Designing a minibinder against a Thermoprotei exosome protein

A tyrosine on a surface loop marks this site on the target, an exosome protein from Thermoprotei. The binder is a 93-residue helical miniprotein. All structures and binding effects described here are computed predictions, and none has been measured.

Target sequence: MAKIVSIEISAIRHMTEDEKKVEACINALLPPEEREKSKLIKTNTKGHYGNEITYMKLAEVSDPERVGSFILNNLDEYSKNIISMTAEQRIEGKKLYIRLHKHLLLDNKLVISDSDEAVRVAIKFTSEESLKKTLEELRKRR

Starting binder: GDEEEEKIAKFFYEEINPILDKLKEIVPELLKKPKSKKEKEEYEAVRELIRRLEIYRKRGAKELKSSFLSLDNLEKLYKLLKKFIEREEKKAR

Structure prediction before any mutation:
């Protein structure tokens, strides 16, 4: 039975950052078979002084269970520990919020970060119970 | 490769650093008395760009190699910030 209803992955490309590298960070969170099926939406805008900003978002992921499992299973051990220890700070109802270091994603390393230089992941579960079960399984699999 | 990363580091230290030093001198003073909400928002946006550039400056050349920086992005940013400085210098006359 699928436990994950939807996944939202987003990042902001700031004027100092190469667009293709930010895209690659988002793609690193997708298993290869999902990369061609998912539509990345980009919104180009300018900040208050004309500084370029691009908002990038994947909101309609074709297989949320596969993508969510990929992300959770490929978190490094440090990140699994941090998420387990701080779970209540990262949960809002049925949603688990995770932020991952942008530059480490270029190296295919999924490492939790709470800084502005992060890719945001929001995982919506079928229930609060299935979310709790998933976090408990994440802790035990280490 | 190494050649592109060397160009990025050189451009940063030769062109960006002086602009960044100048901006750090003037932007805090500009934020004390903006003439409008629009001007305040513009100064705050430039302050944020300064903050982001400072991250790269403080981490040094090795971090620049592993960063999201590109020469094209730095050249665009340089032009934008230089235009800002020129505009504010004209206002001060």
């Amino acid at each position: 039975m699928a436990k994950i209803v939807s996944i939202e992955i987003s990042a902001i490309r700031h004027m100092t950052e190469d667009e293709k590298k930010v895209e690659a960070c988002i793609n690193a969170l997708l298993p290869p078979e999902e990369r061609e099926k998912s539509k990345l939406i980009k919104t180009n805008t300018k900040g208050h002084y004309g500084n370029e900003i691009t908002y990038m978002k994947l909101a309609e992921v074709s297989d949320p269970e596969r993508v969510g499992s990929f992300i959770l299973n490929n978190l490094d051990e440090y990140s699994k520990n941090i998420i387990s220890m701080t779970a209540e700070q990262r949960i809002e109802g049925k949603k688990l919020y995770i932020r991952l270091h942008k530059h480490l994603l270029l190296d295919n390393k999924l490492v939790i970060s709470d800084s502005d230089e992060a890719v945001r992941v929001a995982i919506k579960f079928t229930s609060e119970e299935s979310l709790k079960k998933t976090l408990e399984e994440l802790r035990k699999r280490r | 490769g190494d050649e592109e990363e060397e160009k990025i580091a050189k451009f940063f230290y030769e062109e960006i650093n002086p602009i960044l030093d100048k901006l750090k001198e003037i932007v805090p003073e500009l934020l004390k008395k903006p003439k409008s909400k629009k001007e305040k928002e513009e100064y705050e946006a430039v302050r944020e760009l300064i903050r982001r550039l400072e991250i790269y400056r403080k981490r040094g050349a090795k971090e620049l190699k592993s960063s999201f920086l590109s020469l094209d992005n730095l050249e665009k940013l340089y032009k934008l910030l230089k235009k800002f400085i020129e505009r504010e210098e004209k206002k001060a006359r």

At the start, binder helices 2 and 4 meet that tyrosine, Tyr49, and the target loop from His14 to Asp18. Phe68, on a binder loop, rests against the target helices bearing Lys21 and Lys102. Each round alters the best design so far, called the incumbent.

1. How does K83F alter the way the binder recognises the target? Predicted recognition worsens, and the change is dropped. Lys83 on binder helix 4 only grazes target Tyr49, as does phenylalanine. Contacts appear elsewhere, including a salt bridge from binder Arg52 to target Glu17, so the contacts do not explain the decline.

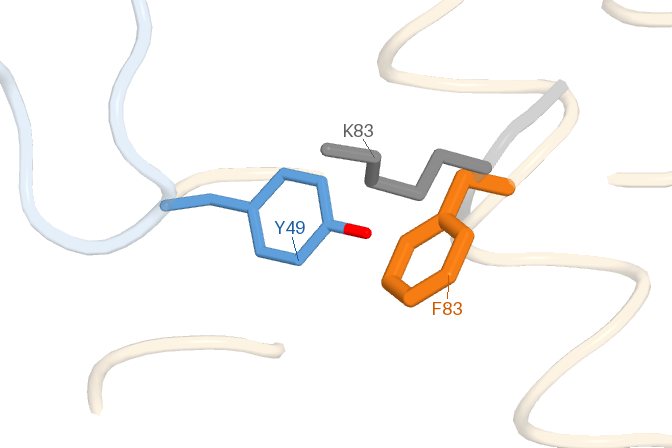
K83F beside target Tyr49, with the old side chain gray, the new one orange and the target blue. Only one of the repeated predictions is pictured each time, with dashes for its possible hydrogen bonds; the text counts only contacts that most of the models share.

2. Before E41L goes on the order sheet, does it hurt binding? No, it is predicted to be essentially neutral, and the incumbent stays. Glutamate and leucine at this helix 2 position both lie against target His48, suggesting that the contact does not need a negative charge.

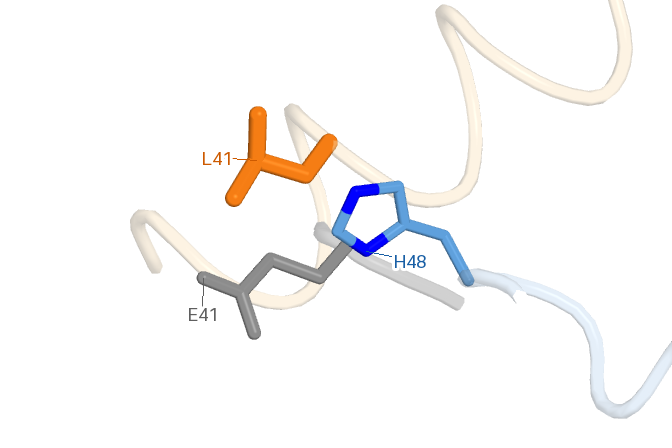
E41L with target His48.

3. If A45Q were the only difference from the incumbent, would binding remain the same? No, it is expected to decrease. Ala45 on binder helix 2 sits against target His48, and with glutamine the binder cannot be placed reliably. There may be too little room for a longer side chain. Alanine stays.

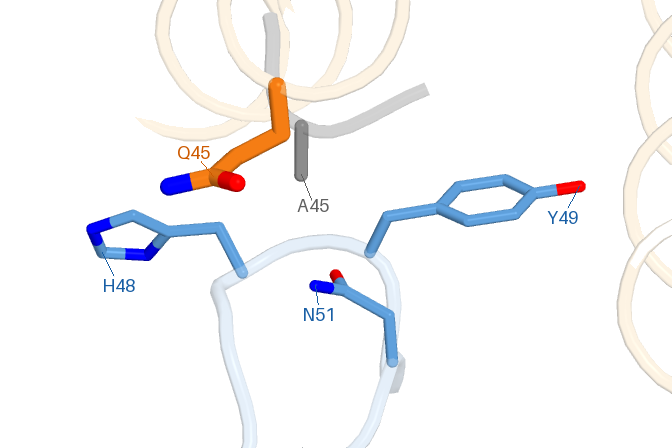
A45Q with target His48, Tyr49 and Asn51.

4. What does R52W do to recognition? Modelled recognition worsens, so arginine remains. Arg52 on binder helix 2 lies against target His14, hydrogen-bonds to it and forms a salt bridge with target Glu117. Tryptophan leaves the binding geometry uncertain; its rigid, bulky ring may fit this polar patch poorly.

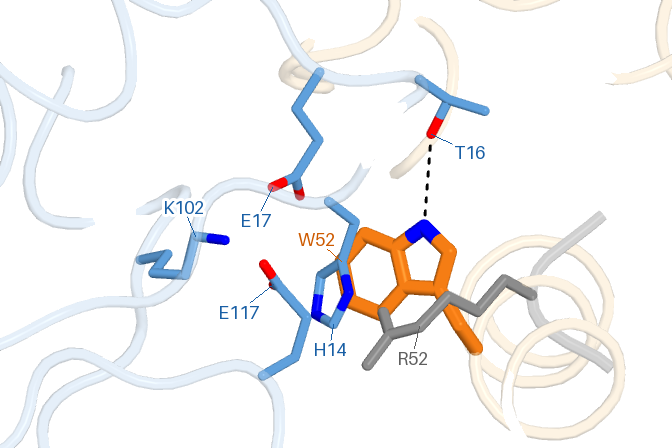
R52W with target His14, Thr16, Glu17, Lys102 and Glu117.

5. Would ordering the binder with E42Y hurt binding? Yes, predicted binding suffers greatly, and the change is discarded. Glu42 on binder helix 2 leans on target Tyr49. Tyrosines can stack together, but no dependable arrangement emerges here, perhaps because the added ring crowds the target loop.

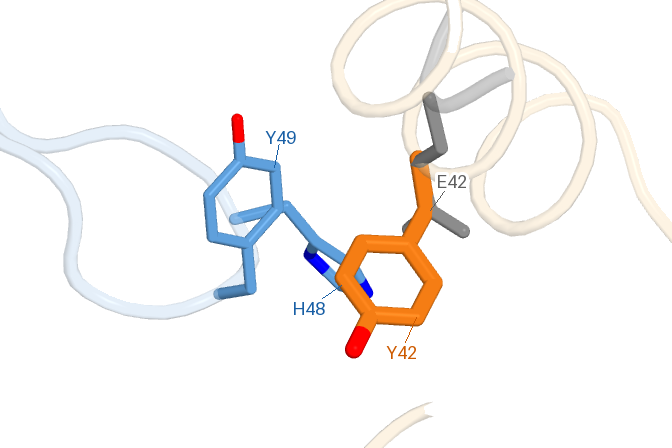
E42Y with target His48 and Tyr49.

6. With K76S as the only difference, would binding hold steady? No, it is computed to decrease, so lysine stays. Lys76 on binder helix 4 forms a salt bridge with target Glu52, which short, neutral serine cannot supply. That loss is a plausible cause, although the variant's structure is too uncertain to confirm it.

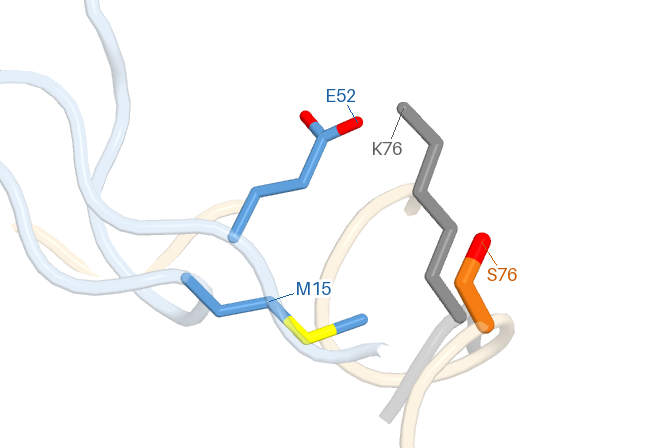
K76S with target Met15 and Glu52.

7. How does F84Y affect recognition? Predicted recognition is about the same, and the incumbent stands. Phe84 on binder helix 4 touches target Tyr49 and hydrogen-bonds to it through the backbone, whereas tyrosine makes no lasting contact. Binder Ala45 and Leu49 now meet target Tyr49, which may compensate.

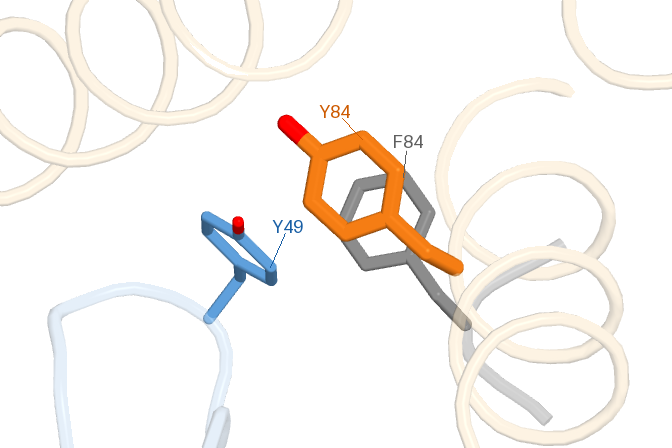
F84Y with target Tyr49.

8. Before V46T/L49F is ordered, does the pair hurt binding? Yes, modelled binding suffers, and neither change is kept. On binder helix 2, Thr46 keeps valine's contact with target Tyr49 and adds a hydrogen bond, while Phe49 keeps leucine's contact with target Asn51 and also reaches the tyrosine. However, binder Glu41, Glu42 and Leu80 lose contacts along that target loop. These losses may outweigh the gains, but neither change can be blamed alone.

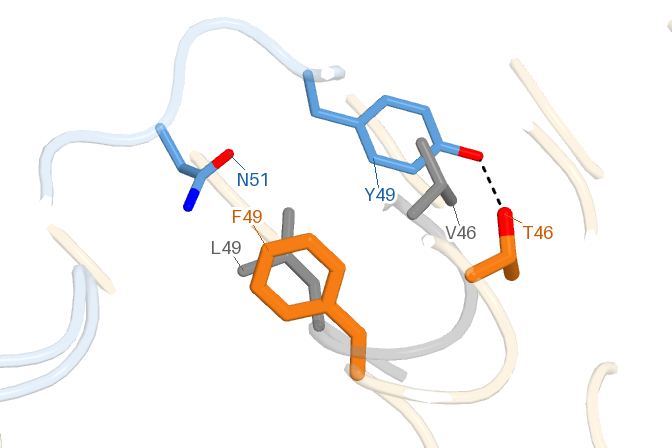
V46T/L49F with target Tyr49 and Asn51.

9. If only F68W differed from the incumbent, would binding stay the same? No, it is expected to fall, and the change is set aside. Binder Phe68 nestles among target Glu17, Lys21, Val22, Cys25, Lys102, His103 and Leu106, with a backbone hydrogen bond to Asp18. Tryptophan retains all but the Glu17 contact, so that loss or the extra bulk may be responsible.

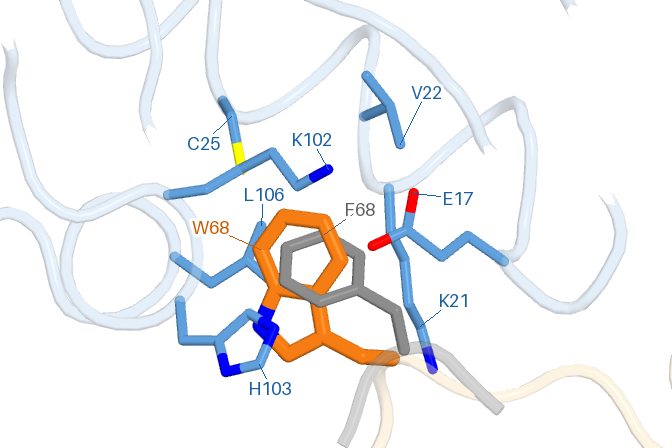
F68W with target Glu17, Lys21, Val22, Cys25, Lys102, His103 and Leu106.

10. How does E42K alter recognition? It worsens in the prediction, so glutamate stays. Binder Glu42 rests on target Tyr49, while the lysine variant has no trustworthy placement. As with tyrosine, a side chain of longer reach may fit badly here, and the reversed charge could contribute.

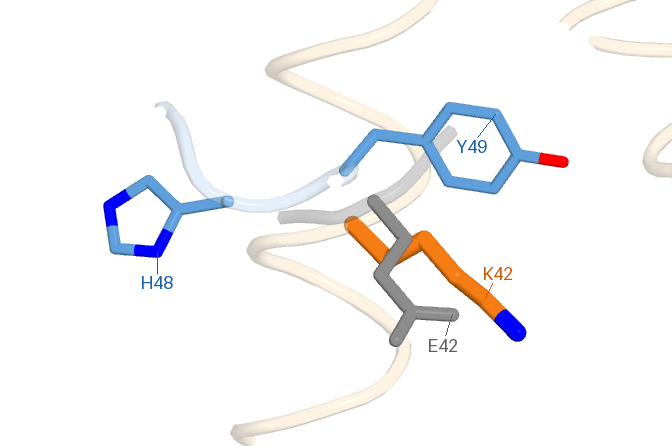
E42K with target His48 and Tyr49.

11. Would putting F68T on the order sheet hurt binding? No, it is predicted to help, and this design becomes the incumbent. Threonine on the binder loop gives up target Cys25 and His103, keeps phenylalanine's other contacts and adds a hydrogen bond to target Glu17. A small hydroxyl-bearing side chain may suit this charge-lined pocket better than a ring. Elsewhere, binder Arg59 gains a salt bridge with target Glu117, while helix 4 sheds some contacts.

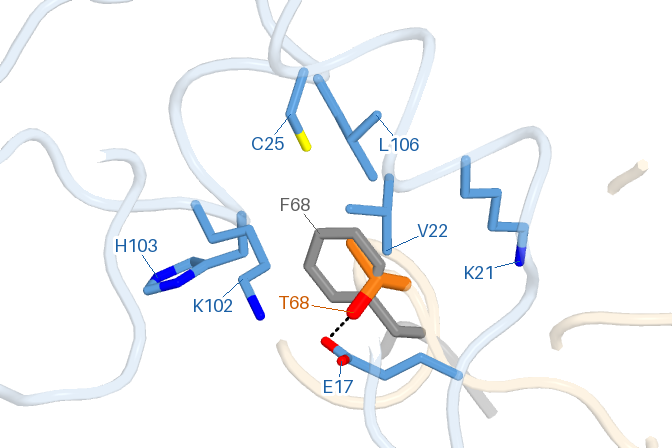
F68T with target Glu17, Lys21, Val22, Cys25, Lys102, His103 and Leu106.

12. If E41Q/R52Q were the only difference, would binding remain the same? Yes, computed binding is about level, and the pair is not adopted. Binder Gln41 settles against target His48, which glutamate only brushes in the incumbent. Binder Gln52 preserves arginine's hydrogen bond to target His14 but loses the salt bridge to Glu117, which appears dispensable in this combination.

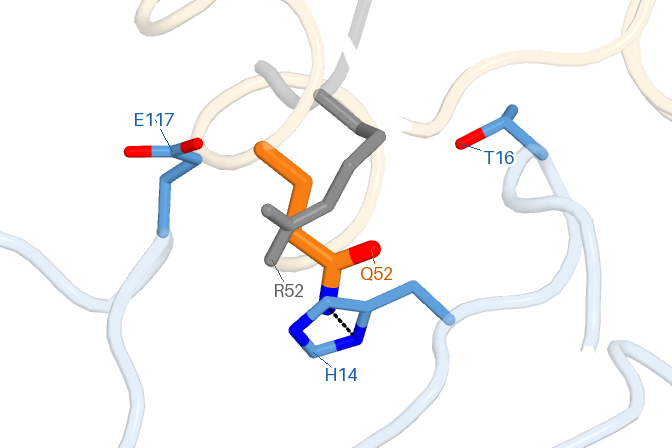
R52Q with target His14, Thr16 and Glu117.

13. What does R59S/N73W do to recognition? Predicted recognition worsens sharply, and the incumbent holds. Arg59, on a binder loop, pairs with target Glu117, while Asn73 on binder helix 4 lies against target Met15 and Thr16 and hydrogen-bonds to the backbone of Met15 and Glu17. The variant cannot be positioned with confidence. Losing these polar links is a likely cause, but the two changes cannot be judged separately.

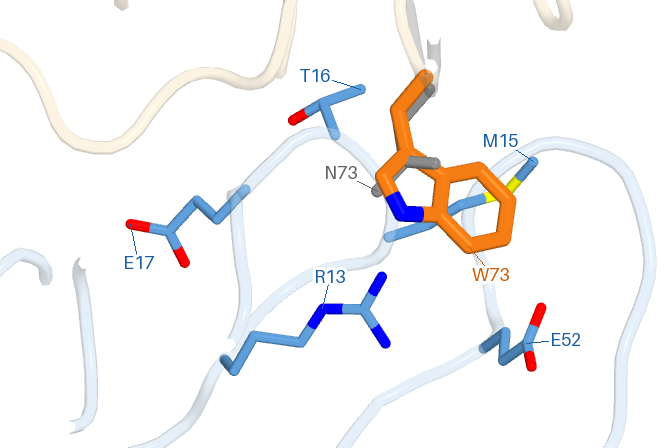
N73W with target Arg13, Met15, Thr16, Glu17 and Glu52.

14. Before E42L/R52S goes on order, does it hurt binding? No, it is essentially neutral in the prediction, and the incumbent stays. Binder Leu42 lies against target Tyr49 as glutamate does. Binder Ser52 loses arginine's hold on target His14 and Glu117 and merely skims Thr16. A new hydrogen bond from binder Glu48 to target His14 may help offset this.

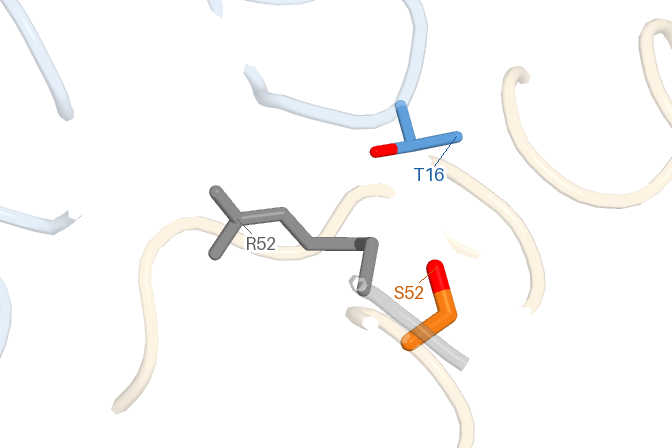
R52S with target Thr16, the old binder laid onto the new pose.

15. With E5K/L77A as the only difference, would binding be unchanged? No, it is expected to increase, and both changes are carried forward. Position 5 on binder helix 1 has no stable target contact before or after. On helix 4, Ala77 touches target Met15 as leucine does, and binder Leu49 and Leu80 now reach that methionine too. The smaller side chain may let them close in, though neither change is tested alone.

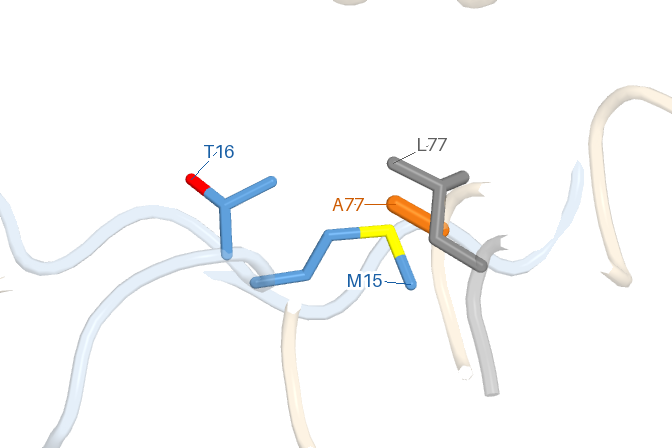
L77A with target Met15 and Thr16.

16. How does S66N alter recognition? Modelled recognition improves, and the change is kept. On binder helix 3, serine and asparagine alike only graze target His103 and Leu106, so direct contacts do not explain the gain. Elsewhere, binder Arg52 trades its salt bridges for a hydrogen bond to the backbone of target Asp116, and binder Tyr56 moves its hydrogen bond from target Thr16 to Glu17.

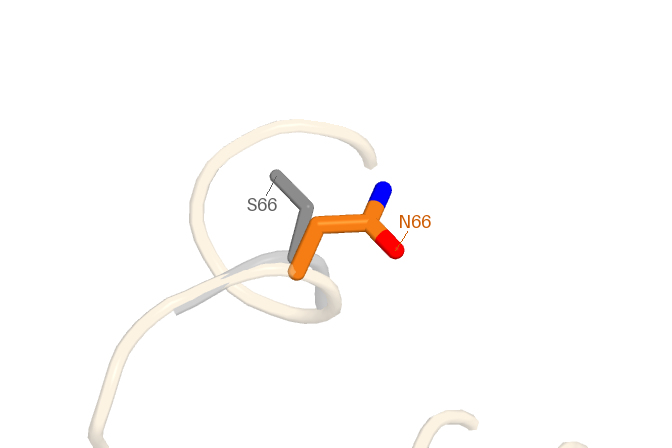
S66N, with no target residue close enough to be drawn.

The best design overall carries E5K/S66N/F68T/L77A. It is predicted to bind far better than the starting binder, and its interface is modelled with confidence.

Final binder: GDEEKEKIAKFFYEEINPILDKLKEIVPELLKKPKSKKEKEEYEAVRELIRRLEIYRKRGAKELKNSTLSLDNLEKAYKLLKKFIEREEKKAR

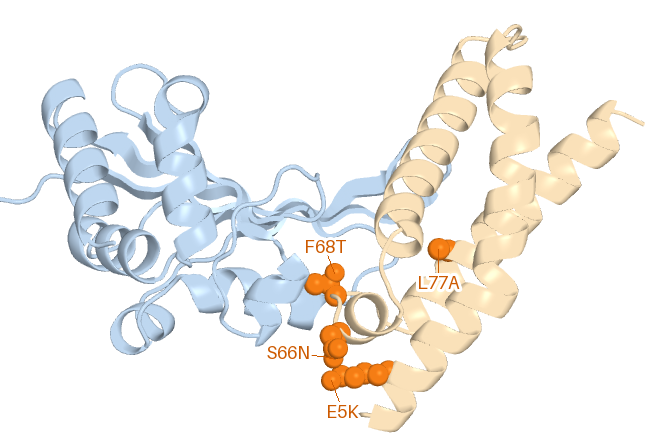
The final complex, with the target pale blue, the binder pale orange and side chains that differ from the start as orange spheres.

The predictions favor compact side chains where the binder meets this target closely. At binder position 68 they prefer threonine, hydrogen-bonded to target Glu17, over phenylalanine or tryptophan. Target Met15 takes a nonpolar cover from binder Leu49, Ala77 and Leu80. The target's His48 and Tyr49 rest against binder Glu41, Glu42, Ala45, Val46 and Phe84, with position 45 best left small and positions 41 and 84 more forgiving.

Around this packing, the favored design keeps polar partners: binder Asn73 for the target backbone at Glu17, binder Arg59 for target Glu117, and binder Arg51 for target Asp116. Binder position 52, facing target His14, tolerates smaller polar residues in the pairs tried. Asparagine at 66 and lysine at 76 both fare better than serine, although neither makes a firm contact in the final complex. The predictions argue against removing binder Arg59 and Asn73 together, and against lysine at 42 or glutamine at 45. Above all, they discourage new or larger aromatic rings on the binder, which fare worse at 42, 52, 68 and 83, and within paired changes at 49 and 73.